# Substitutions in a minibinder against a bacterial SRPBCC family protein

The starting design was a 64-residue minibinder with two helices, joined by a loop, lying against a bacterial SRPBCC family protein.

Target sequence: MKVQKMIEIKAIPEKIWPYLIVPEKVLQWCITYKRFEYAGDQHRGVGTPLYIEEQAGVGLTKMQFKVTEWEENARLALQMVSGTSYKSYRQELPLEPIQSGSRFTFMEEIILPYGIFGKLIGLLAERMSSATVDKMFLKLRTLVEA

Starting design: MTEEEAKRTLARTRASAIAILARHERREEETGDLSLSDEDFDAGMITISEMIEAAEFLKRLARQ

Predicted starting complex, target first:
Amino acid sequence: MKVQKMIEIKAIPEKIWPYLIVPEKVLQWCITYKRFEYAGDQHRGVGTPLYIEEQAGVGLTKMQFKVTEWEENARLALQMVSGTSYKSYRQELPLEPIQSGSRFTFMEEIILPYGIFGKLIGLLAERMSSATVDKMFLKLRTLVEA
Amino acid sequence: MTEEEAKRTLARTRASAIAILARHERREEETGDLSLSDEDFDAGMITISEMIEAAEFLKRLARQ
């Protein structure tokens, strides 16, 4: 299951980057997150451990991630290391300068362990993730352009 | 959870997922709005969780 969405924001990458890496700023636009925390002493760069709680309805999903790519003001990537029955969960967040500001892309890949039921779950999850990202993108743009 | 309960849960959650997706597609076609309602989003998350749980139960049962 893959989701890829992009938004153009009238701000330089340096204004957007803190909203990807500073916990209190992440929580301002990642509307389903209840917690976003550094899970160790390392707070930047590849190998940085993250703890994320995501609330959806009555369900609370607790996940540990590790930063797999970190290019300041340009690219963040995360890989889940534990916390759910997903086989794999990866996010990629490229941030590119353009003439009018920045292009921010959210890419998400989830590998499900289940056969035929995994296809139906995957389709529903794609639509829900896409809808969530649209709401999050509007919030991020409002916060950065304010 | 029994085997029968798990099978009923899979059937119910499958129907729920199809219904949520159909409502979303119809809303998109009629209005161009790609968003899910808050109610459908919450129902979708519950549906996914229940479907996974029932499928895992039946998989474990089949290995006995």
């Amino acid at each position: 299951m893959k989701v890829q969405k992009m938004i153009e924001i009238k701000a330089i990458p340096e204004k957007i980057w803190p909203y990807l890496i500073v916990p209190e700023k992440v929580l301002q636009w990642c509307i389903t997150y209840k917690r976003f925390e550094y899970a160790g002493d390392q707070h930047r760069g590849v190998g940085t451990p993250l703890y994320i709680e995501e609330q959806a309805g009555v369900g609370l999903t607790k996940m540990q991630f590790k930063v797999t790519e970190w290019e300041e003001n340009a690219r963040l990537a995360l890989q889940m290391v534990s916390g759910t029955s997903y086989k794999s969960y990866r996010q990629e967040l490229p941030l590119e300068p353009i003439q009018s500001g920045s292009r921010f892309t959210f890419m998400e890949e989830i590998i499900l362990p289940y056969g035929i039921f995994g296809k139906l779950i995957g389709l529903l999850a794609e639509r829900m993730s896409s809808a969530t990202v649209d709401k999050m993108f509007l919030k991020l743009r409002t916060l950065v352009e304010a | 959870m029994t085997e029968e309960e798990a099978k009923r849960t899979l059937a119910r959650t499958r129907a729920s997922a199809i219904a949520i997706l159909a409502r979303h597609e119809r809303r998109e076609e009629e209005t161009g709005d790609l968003s899910l309602s808050d109610e459908d989003f919450d129902a979708g998350m519950i549906t996914i969780s229940e479907m996974i749980e029932a499928a895992e139960f039946l998989k474990r049962l089949a290995r006995q």

The binder sat mainly along a hydrophobic helical stretch of the target. From its first helix, Arg14 and Ala17 touched target Leu120, Ile20 and Leu21 met Leu124, and His24 hydrogen-bonded to Arg127. Its loop placed Leu36 against Met128 and Ala131. From its second helix, Ile48 rested on target Ile121, Leu124, Ala125 and Met128, Met51 covered Phe117 and Ile121, and Glu56 hydrogen-bonded to Tyr114.

Nothing was measured in a lab: all structures and outcomes were computed. Each step altered the running best and was compared with it. Substitutions always refer to the binder.

## Step 1: Leu34 to Lys and Met45 to Gln

Leu34 to Lys with Met45 to Gln improved predicted affinity and became the running best. In the loop, Lys34 lost leucine's faint contact with target Ala131. In the second helix, Gln45 lay against target Ala56 and Met128, as methionine had. The pose shifted, bringing binder Phe41 onto Ala131. That repacking may have helped, but neither substitution could be credited alone.

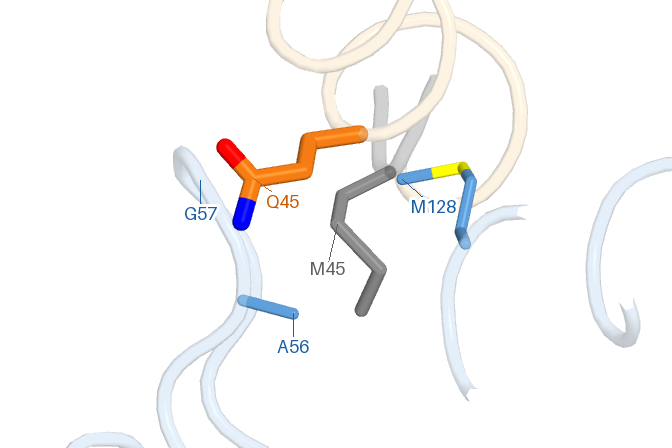
Met45 to Gln near target Ala56, Gly57 and Met128, with the old side chain gray, the new one orange and target residues blue. Here and below, any dashes link polar atoms that lie close in one sampled model; the text goes by what most predictions agree on, which may be fewer bonds.

## Step 2: Ala55 to Leu

With Ala55 changed to Leu, computed affinity fell below that of the running best, which stayed in place. Alanine, late in the second helix, had rested on target Tyr114. The leucine variant adopted a different pose, in which its larger side chain found no lasting partner.

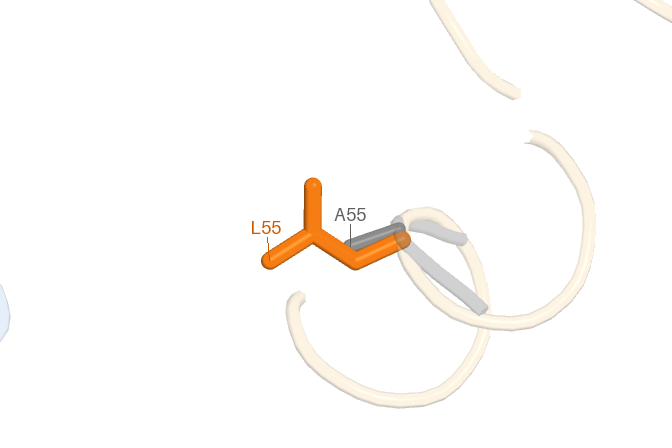
Ala55 to Leu, with the old binder laid onto the new pose and no target residue close enough to draw.

## Step 3: Arg14 to Asp and Gly44 to Ala

Per the model, Arg14 to Asp with Gly44 to Ala probably impaired recognition severely, and the pair was dropped. Arg14 had lain against target Phe117, while Gly44 in the second helix grazed Leu124 and Met128. The variant had no reliable pose. A short, charged aspartate may suit an aromatic neighbour poorly, or alanine's methyl group may have lacked room.

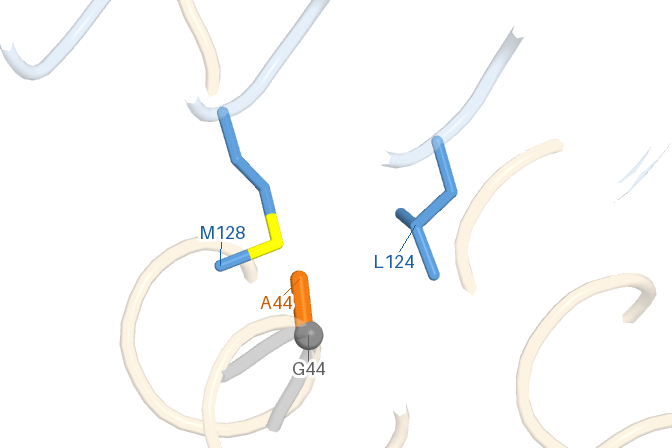
Gly44 to Ala, laid onto the earlier pose beside target Leu124 and Met128.

## Step 4: Ser49 to Ala

The Ser49 to Ala variant was predicted to bind about as strongly as the running best and was not kept. Serine, in the second helix, had brushed target Ala56, Val58 and Gly59; alanine brushed only Val58. Elsewhere, binder Arg14 picked up target Leu120. The serine hydroxyl apparently contributed little.

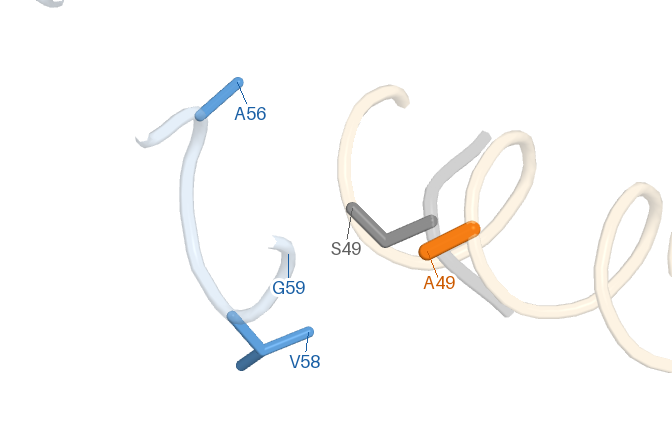
Ser49 to Ala beside target Ala56, Val58 and Gly59.

## Step 5: Leu10 to Met and Met51 to Ile

Modelled binding strength for Leu10 to Met with Met51 to Ile seemed level with the running best, so neither was adopted. Leu10 in the first helix had skimmed target Phe117, whereas methionine reached Ile116. Ile51 preserved the contacts with target Phe117 and Ile121, and binder Leu21 gained Leu120. Both swaps kept hydrophobic side chains on a hydrophobic surface, which may explain the tolerance.

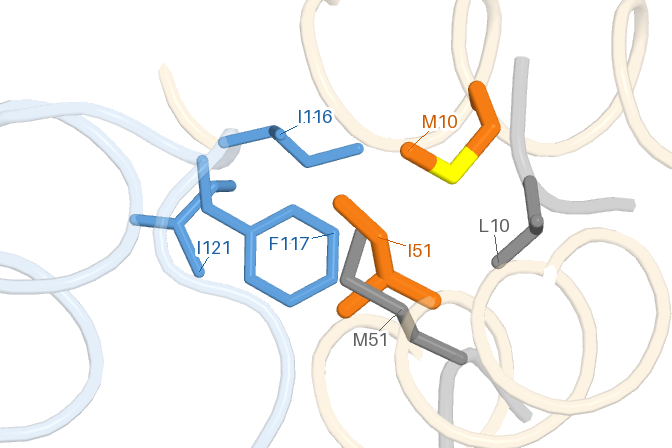
Met51 to Ile and Leu10 to Met, with target Ile116, Phe117 and Ile121.

## Step 6: Ile18 to Glu and Ile48 to Trp

Ile18 to Glu with Ile48 to Trp sharply weakened predicted affinity and was discarded. Ile18 had rested on target Leu120, and Ile48 had nestled among Leu124, Ala125 and Met128. The variant could not be placed with confidence. Either a charge against leucine or a bulky indole at the centre of the interface could have been responsible.

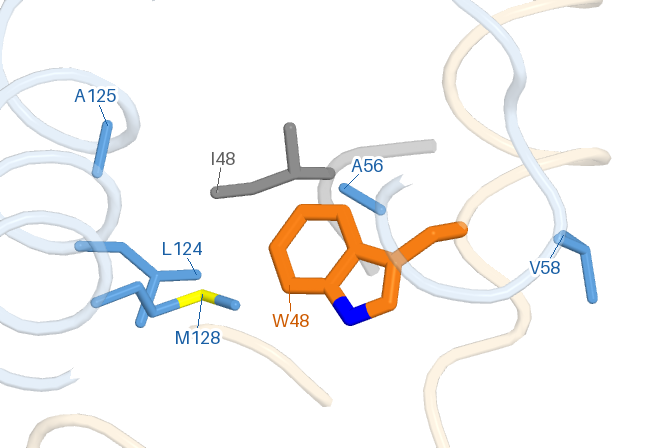
Ile48 to Trp, laid onto the earlier pose among target Ala56, Val58, Leu124, Ala125 and Met128.

## Step 7: Thr13 to Ser and Glu29 to Arg

Thr13 to Ser with Glu29 to Arg raised computed affinity, and both were carried forward. Neither first-helix position held a steady target contact before or after. Elsewhere, binder Arg14 gained target Leu120 and Glu56 hydrogen-bonded to Tyr114, while Gln45 left Ala56. The effect was presumably indirect, and the contacts did not reveal its origin.

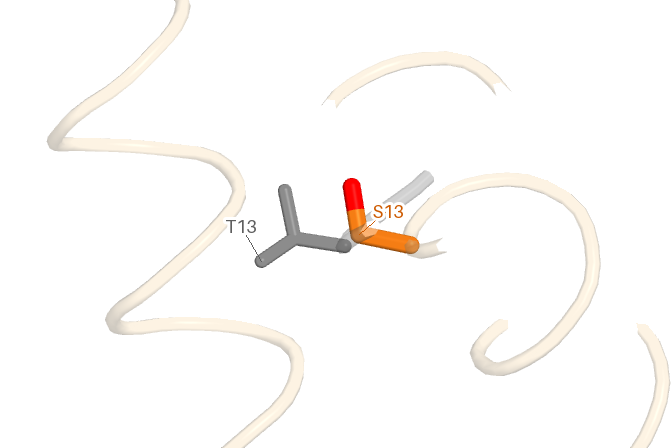
Thr13 to Ser, with no target residue near enough to draw.

## Step 8: Arg14 to Tyr and Leu21 to Gln

According to the model, Arg14 to Tyr with Leu21 to Gln probably did great harm to recognition, and neither was retained. Arg14 had spanned target Phe117 and Leu120, and Leu21 had lain on Leu123 and Leu124. No dependable pose emerged. A polar amide facing two leucines was a plausible cause, although tyrosine's share was unknown.

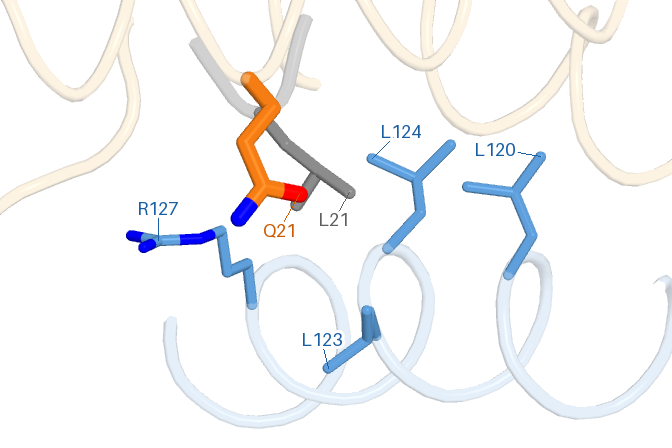
Leu21 to Gln near target Leu120, Leu123, Leu124 and Arg127.

## Step 9: Ser49 to Ile

The Ser49 to Ile variant was expected to bind less strongly than the running best and was set aside. Serine had only grazed target Val58, while isoleucine pressed against Ala56. Binder Gln45 also reached Ala56, and His24 hydrogen-bonded to Arg127, but Leu10 lost Phe117 and Glu56 lost its hydrogen bond to Tyr114. Since alanine had been tolerated, extra bulk may have nudged the binder away from those aromatic residues.

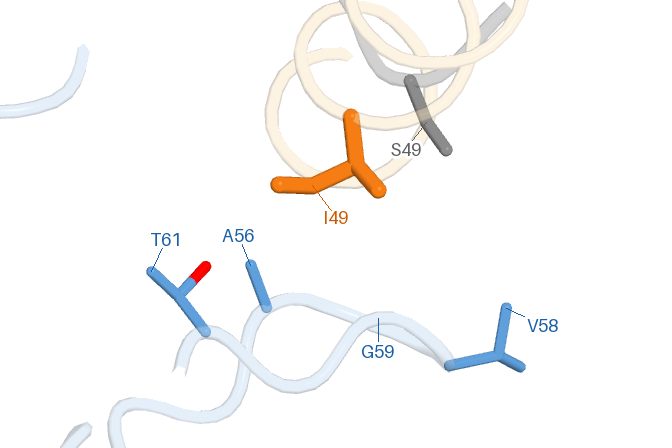
Ser49 to Ile beside target Ala56, Val58, Gly59 and Thr61.

## Step 10: Arg14 to Phe

Predicted binding strength for Arg14 to Phe matched the running best, so arginine stayed. Both side chains lay on target Phe117 and Leu120. This suggested that arginine served through its hydrocarbon stem, which a ring could replace, and it made Gln21 the likelier source of trouble in step 8.

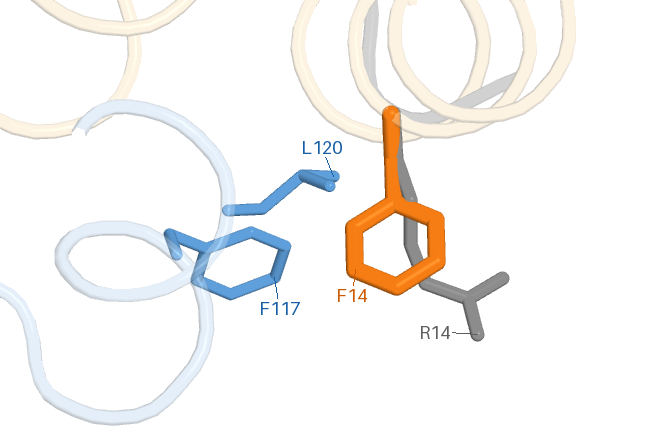
Arg14 to Phe against target Phe117 and Leu120.

## Step 11: Leu36 to Met

Leu36 to Met left modelled affinity essentially as it was and was not taken up. Methionine, similarly sized and nonpolar, kept this loop position against target Arg127 and Met128. Binder Asp38 gained a salt bridge to target Lys135 while His24 lost contact with Arg127, with no net benefit.

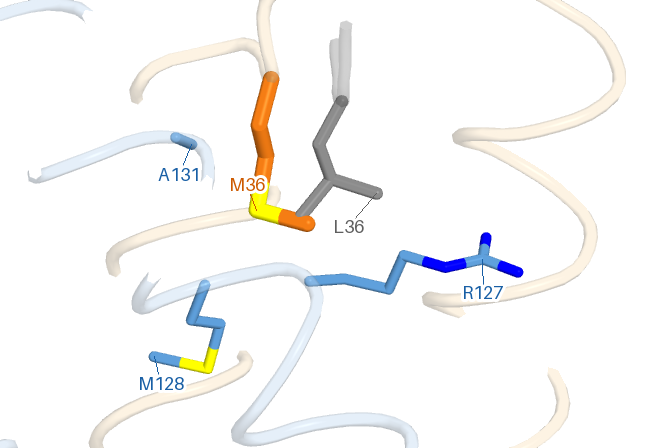
Leu36 to Met beside target Arg127, Met128 and Ala131.

## Step 12: Ile20 to Arg and Leu36 to Arg

Ile20 to Arg with Leu36 to Arg lowered computed affinity steeply, and the running best stood. Ile20 had covered target Leu124, and Leu36 had met Arg127 and Met128. The resulting pose was too uncertain to interpret. Both substitutions put positive charge into nonpolar contacts, and Arg36 may also have been repelled by target Arg127.

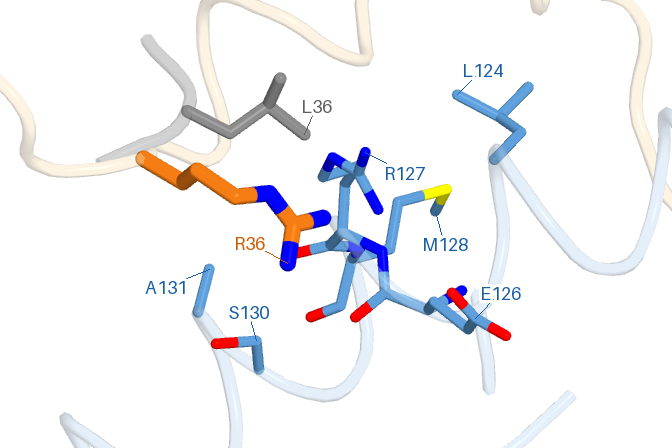
Leu36 to Arg, laid onto the earlier pose near target Leu124, Glu126, Arg127, Met128 and Ala131.

## Step 13: Ala55 to Leu

Per the model, Ala55 to Leu probably enhanced recognition greatly, and it joined the running best. Alanine had touched only target Tyr114, whereas leucine reached both Tyr114 and Phe117, likely covering more aromatic surface. In step 2, before Ser13 and Arg29 were present, the same substitution had come with a different pose and a predicted loss. Its value apparently depended on the surrounding design and how it sat.

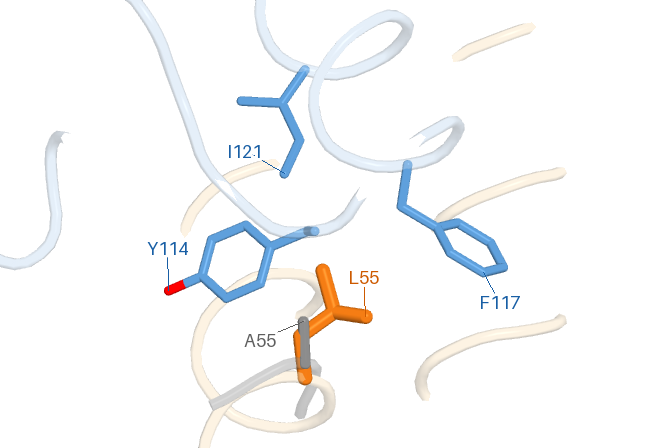
Ala55 to Leu with target Tyr114, Phe117 and Ile121.

## Step 14: Lys7 to Arg

The Lys7 to Arg variant seemed, by prediction, to bind about as strongly as the running best and was not kept. This exchange early in the first helix preserved the charge, and neither side chain made lasting contact with the target.

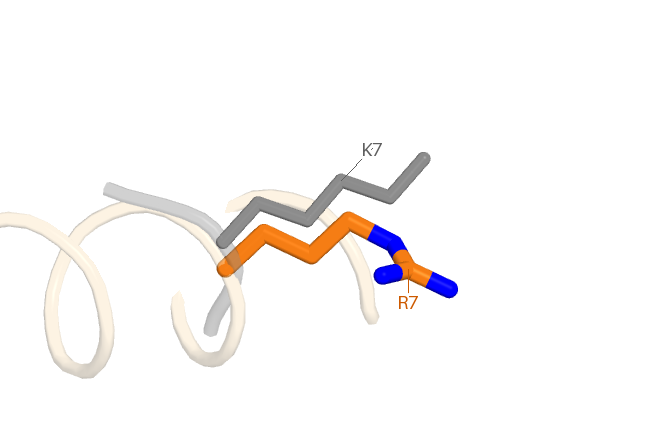
Lys7 to Arg, with no target residue within drawing range.

## Step 15: His24 to Ser and Leu55 to Ala

Computed binding strength for His24 to Ser with Leu55 to Ala was lower, so both were rejected. Ser24 kept histidine's contact with target Arg127 and added hydrogen bonds, including a backbone one. Binder Glu28 formed a salt bridge to Arg127, Lys34 also touched it, and Met51 gained Leu120. However, Ala55 lost target Tyr114 and Phe117, and Ile48 lost Ile121. Given step 13, the missing leucine probably outweighed the new polar contacts.

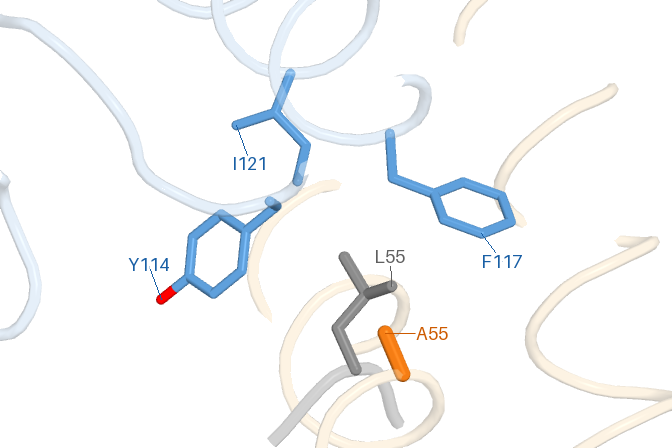
Leu55 to Ala near target Tyr114, Phe117 and Ile121.

## Step 16: Leu10 to Phe and Leu21 to Pro

Leu10 to Phe with Leu21 to Pro greatly weakened predicted affinity and was abandoned. Phe10 stayed on target Phe117, while position 21 moved from Leu123 and Leu124 to Leu124 and Arg127. Binder Arg14 lost Phe117 and Leu120, and His24 lost Arg127, although Leu36, Asp38 and Phe41 gained target Ala131, Lys135 and Thr132, respectively. Proline lacks the backbone hydrogen a helix needs and may have distorted the first helix, but it was not tested alone.

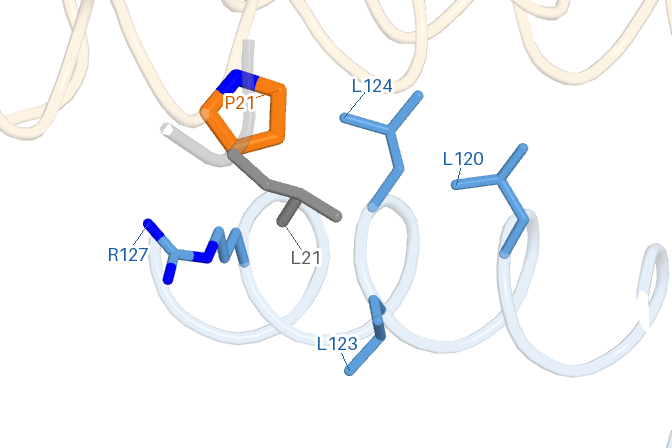
Leu21 to Pro beside target Leu120, Leu123, Leu124 and Arg127.

## Step 17: Leu10 to Ile and Leu36 to Ala

With Leu10 changed to Ile and Leu36 to Ala, modelled affinity fell far below the running best, and neither was kept. The leucines had contacted target Phe117 and the Arg127 and Met128 pair, respectively. No trustworthy pose remained. Because methionine had been tolerated at position 36, alanine may have been too short to anchor the loop, though Ile10 could have contributed.

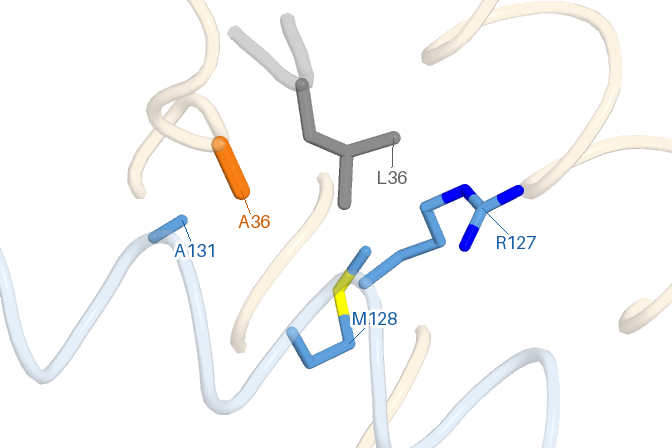
Leu36 to Ala near target Arg127, Met128 and Ala131.

## Step 18: Arg14 to Phe and Ile52 to Val

In the model, Arg14 to Phe with Ile52 to Val probably enhanced recognition, and the pair was kept. Phe14 retained target Phe117 and Leu120, while Val52 in the second helix grazed Tyr114 and Ile121, as isoleucine had. These unchanged contacts did not explain the gain. Phe14 alone had been neutral in step 10, so the smaller valine, the presence of Leu55 or their combination with the ring may have mattered.

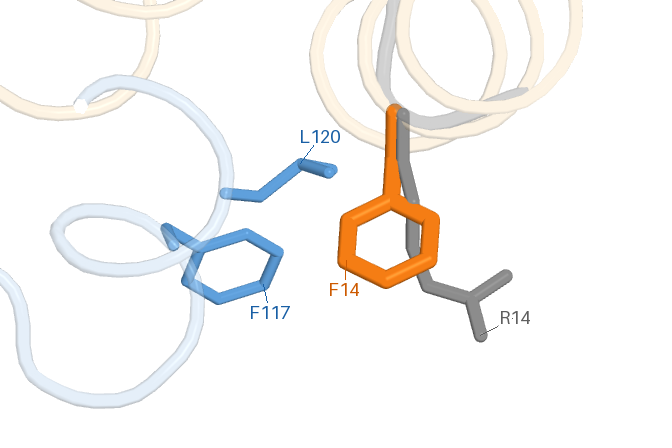
Arg14 to Phe alongside target Phe117 and Leu120.

## The final design

The step 18 variant was the best overall, with a confidently modelled interface and far better predicted binding than the start. Its new residues were Ser13, Phe14, Arg29, Lys34, Gln45, Val52 and Leu55.

Final design: MTEEEAKRTLARSFASAIAILARHERRERETGDKSLSDEDFDAGQITISEMVEALEFLKRLARQ

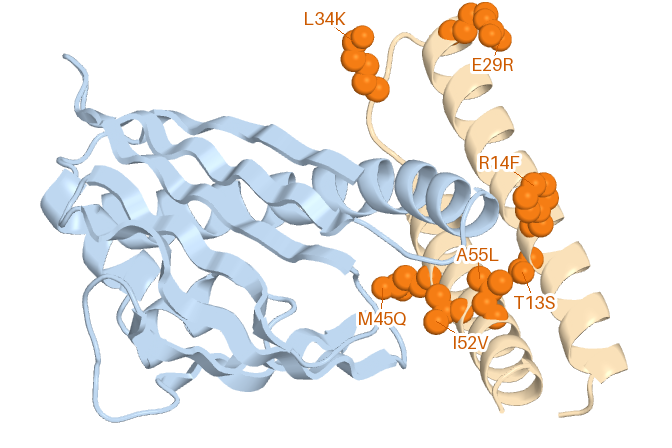
The final complex, with the target pale blue, the binder pale orange and side chains differing from the start as orange spheres.

## What the predictions favored for this target

The predictions favored nonpolar cover along the target helix from Phe117 to Met128. Binder Ile18, Ile20, Leu21 and Ile48 supplied medium-sized aliphatic side chains around target Leu120 and Leu124, supported by Ala17 and Thr47. At one end, binder Leu10, Phe14, Met51 and Leu55 surrounded target Phe117, with Leu55 and Glu56 engaging Tyr114. Leucine at position 55 gave the clearest single gain, provided the pose let it reach both rings. At the other end, binder position 36 suited leucine or methionine against target Arg127 and Met128, with Phe41 and Gln45 also on Met128.

The predictions favored keeping position 49 small and position 14 able to offer a long hydrocarbon stem or a nonpolar ring. They argued against new charged or polar groups in the hydrophobic contacts, proline in the first helix, tryptophan at 48 and alanine at 36, although each of these warnings came from paired substitutions. Added hydrogen bonds and salt bridges near target Arg127 or Lys135 did not make up for lost hydrophobic packing.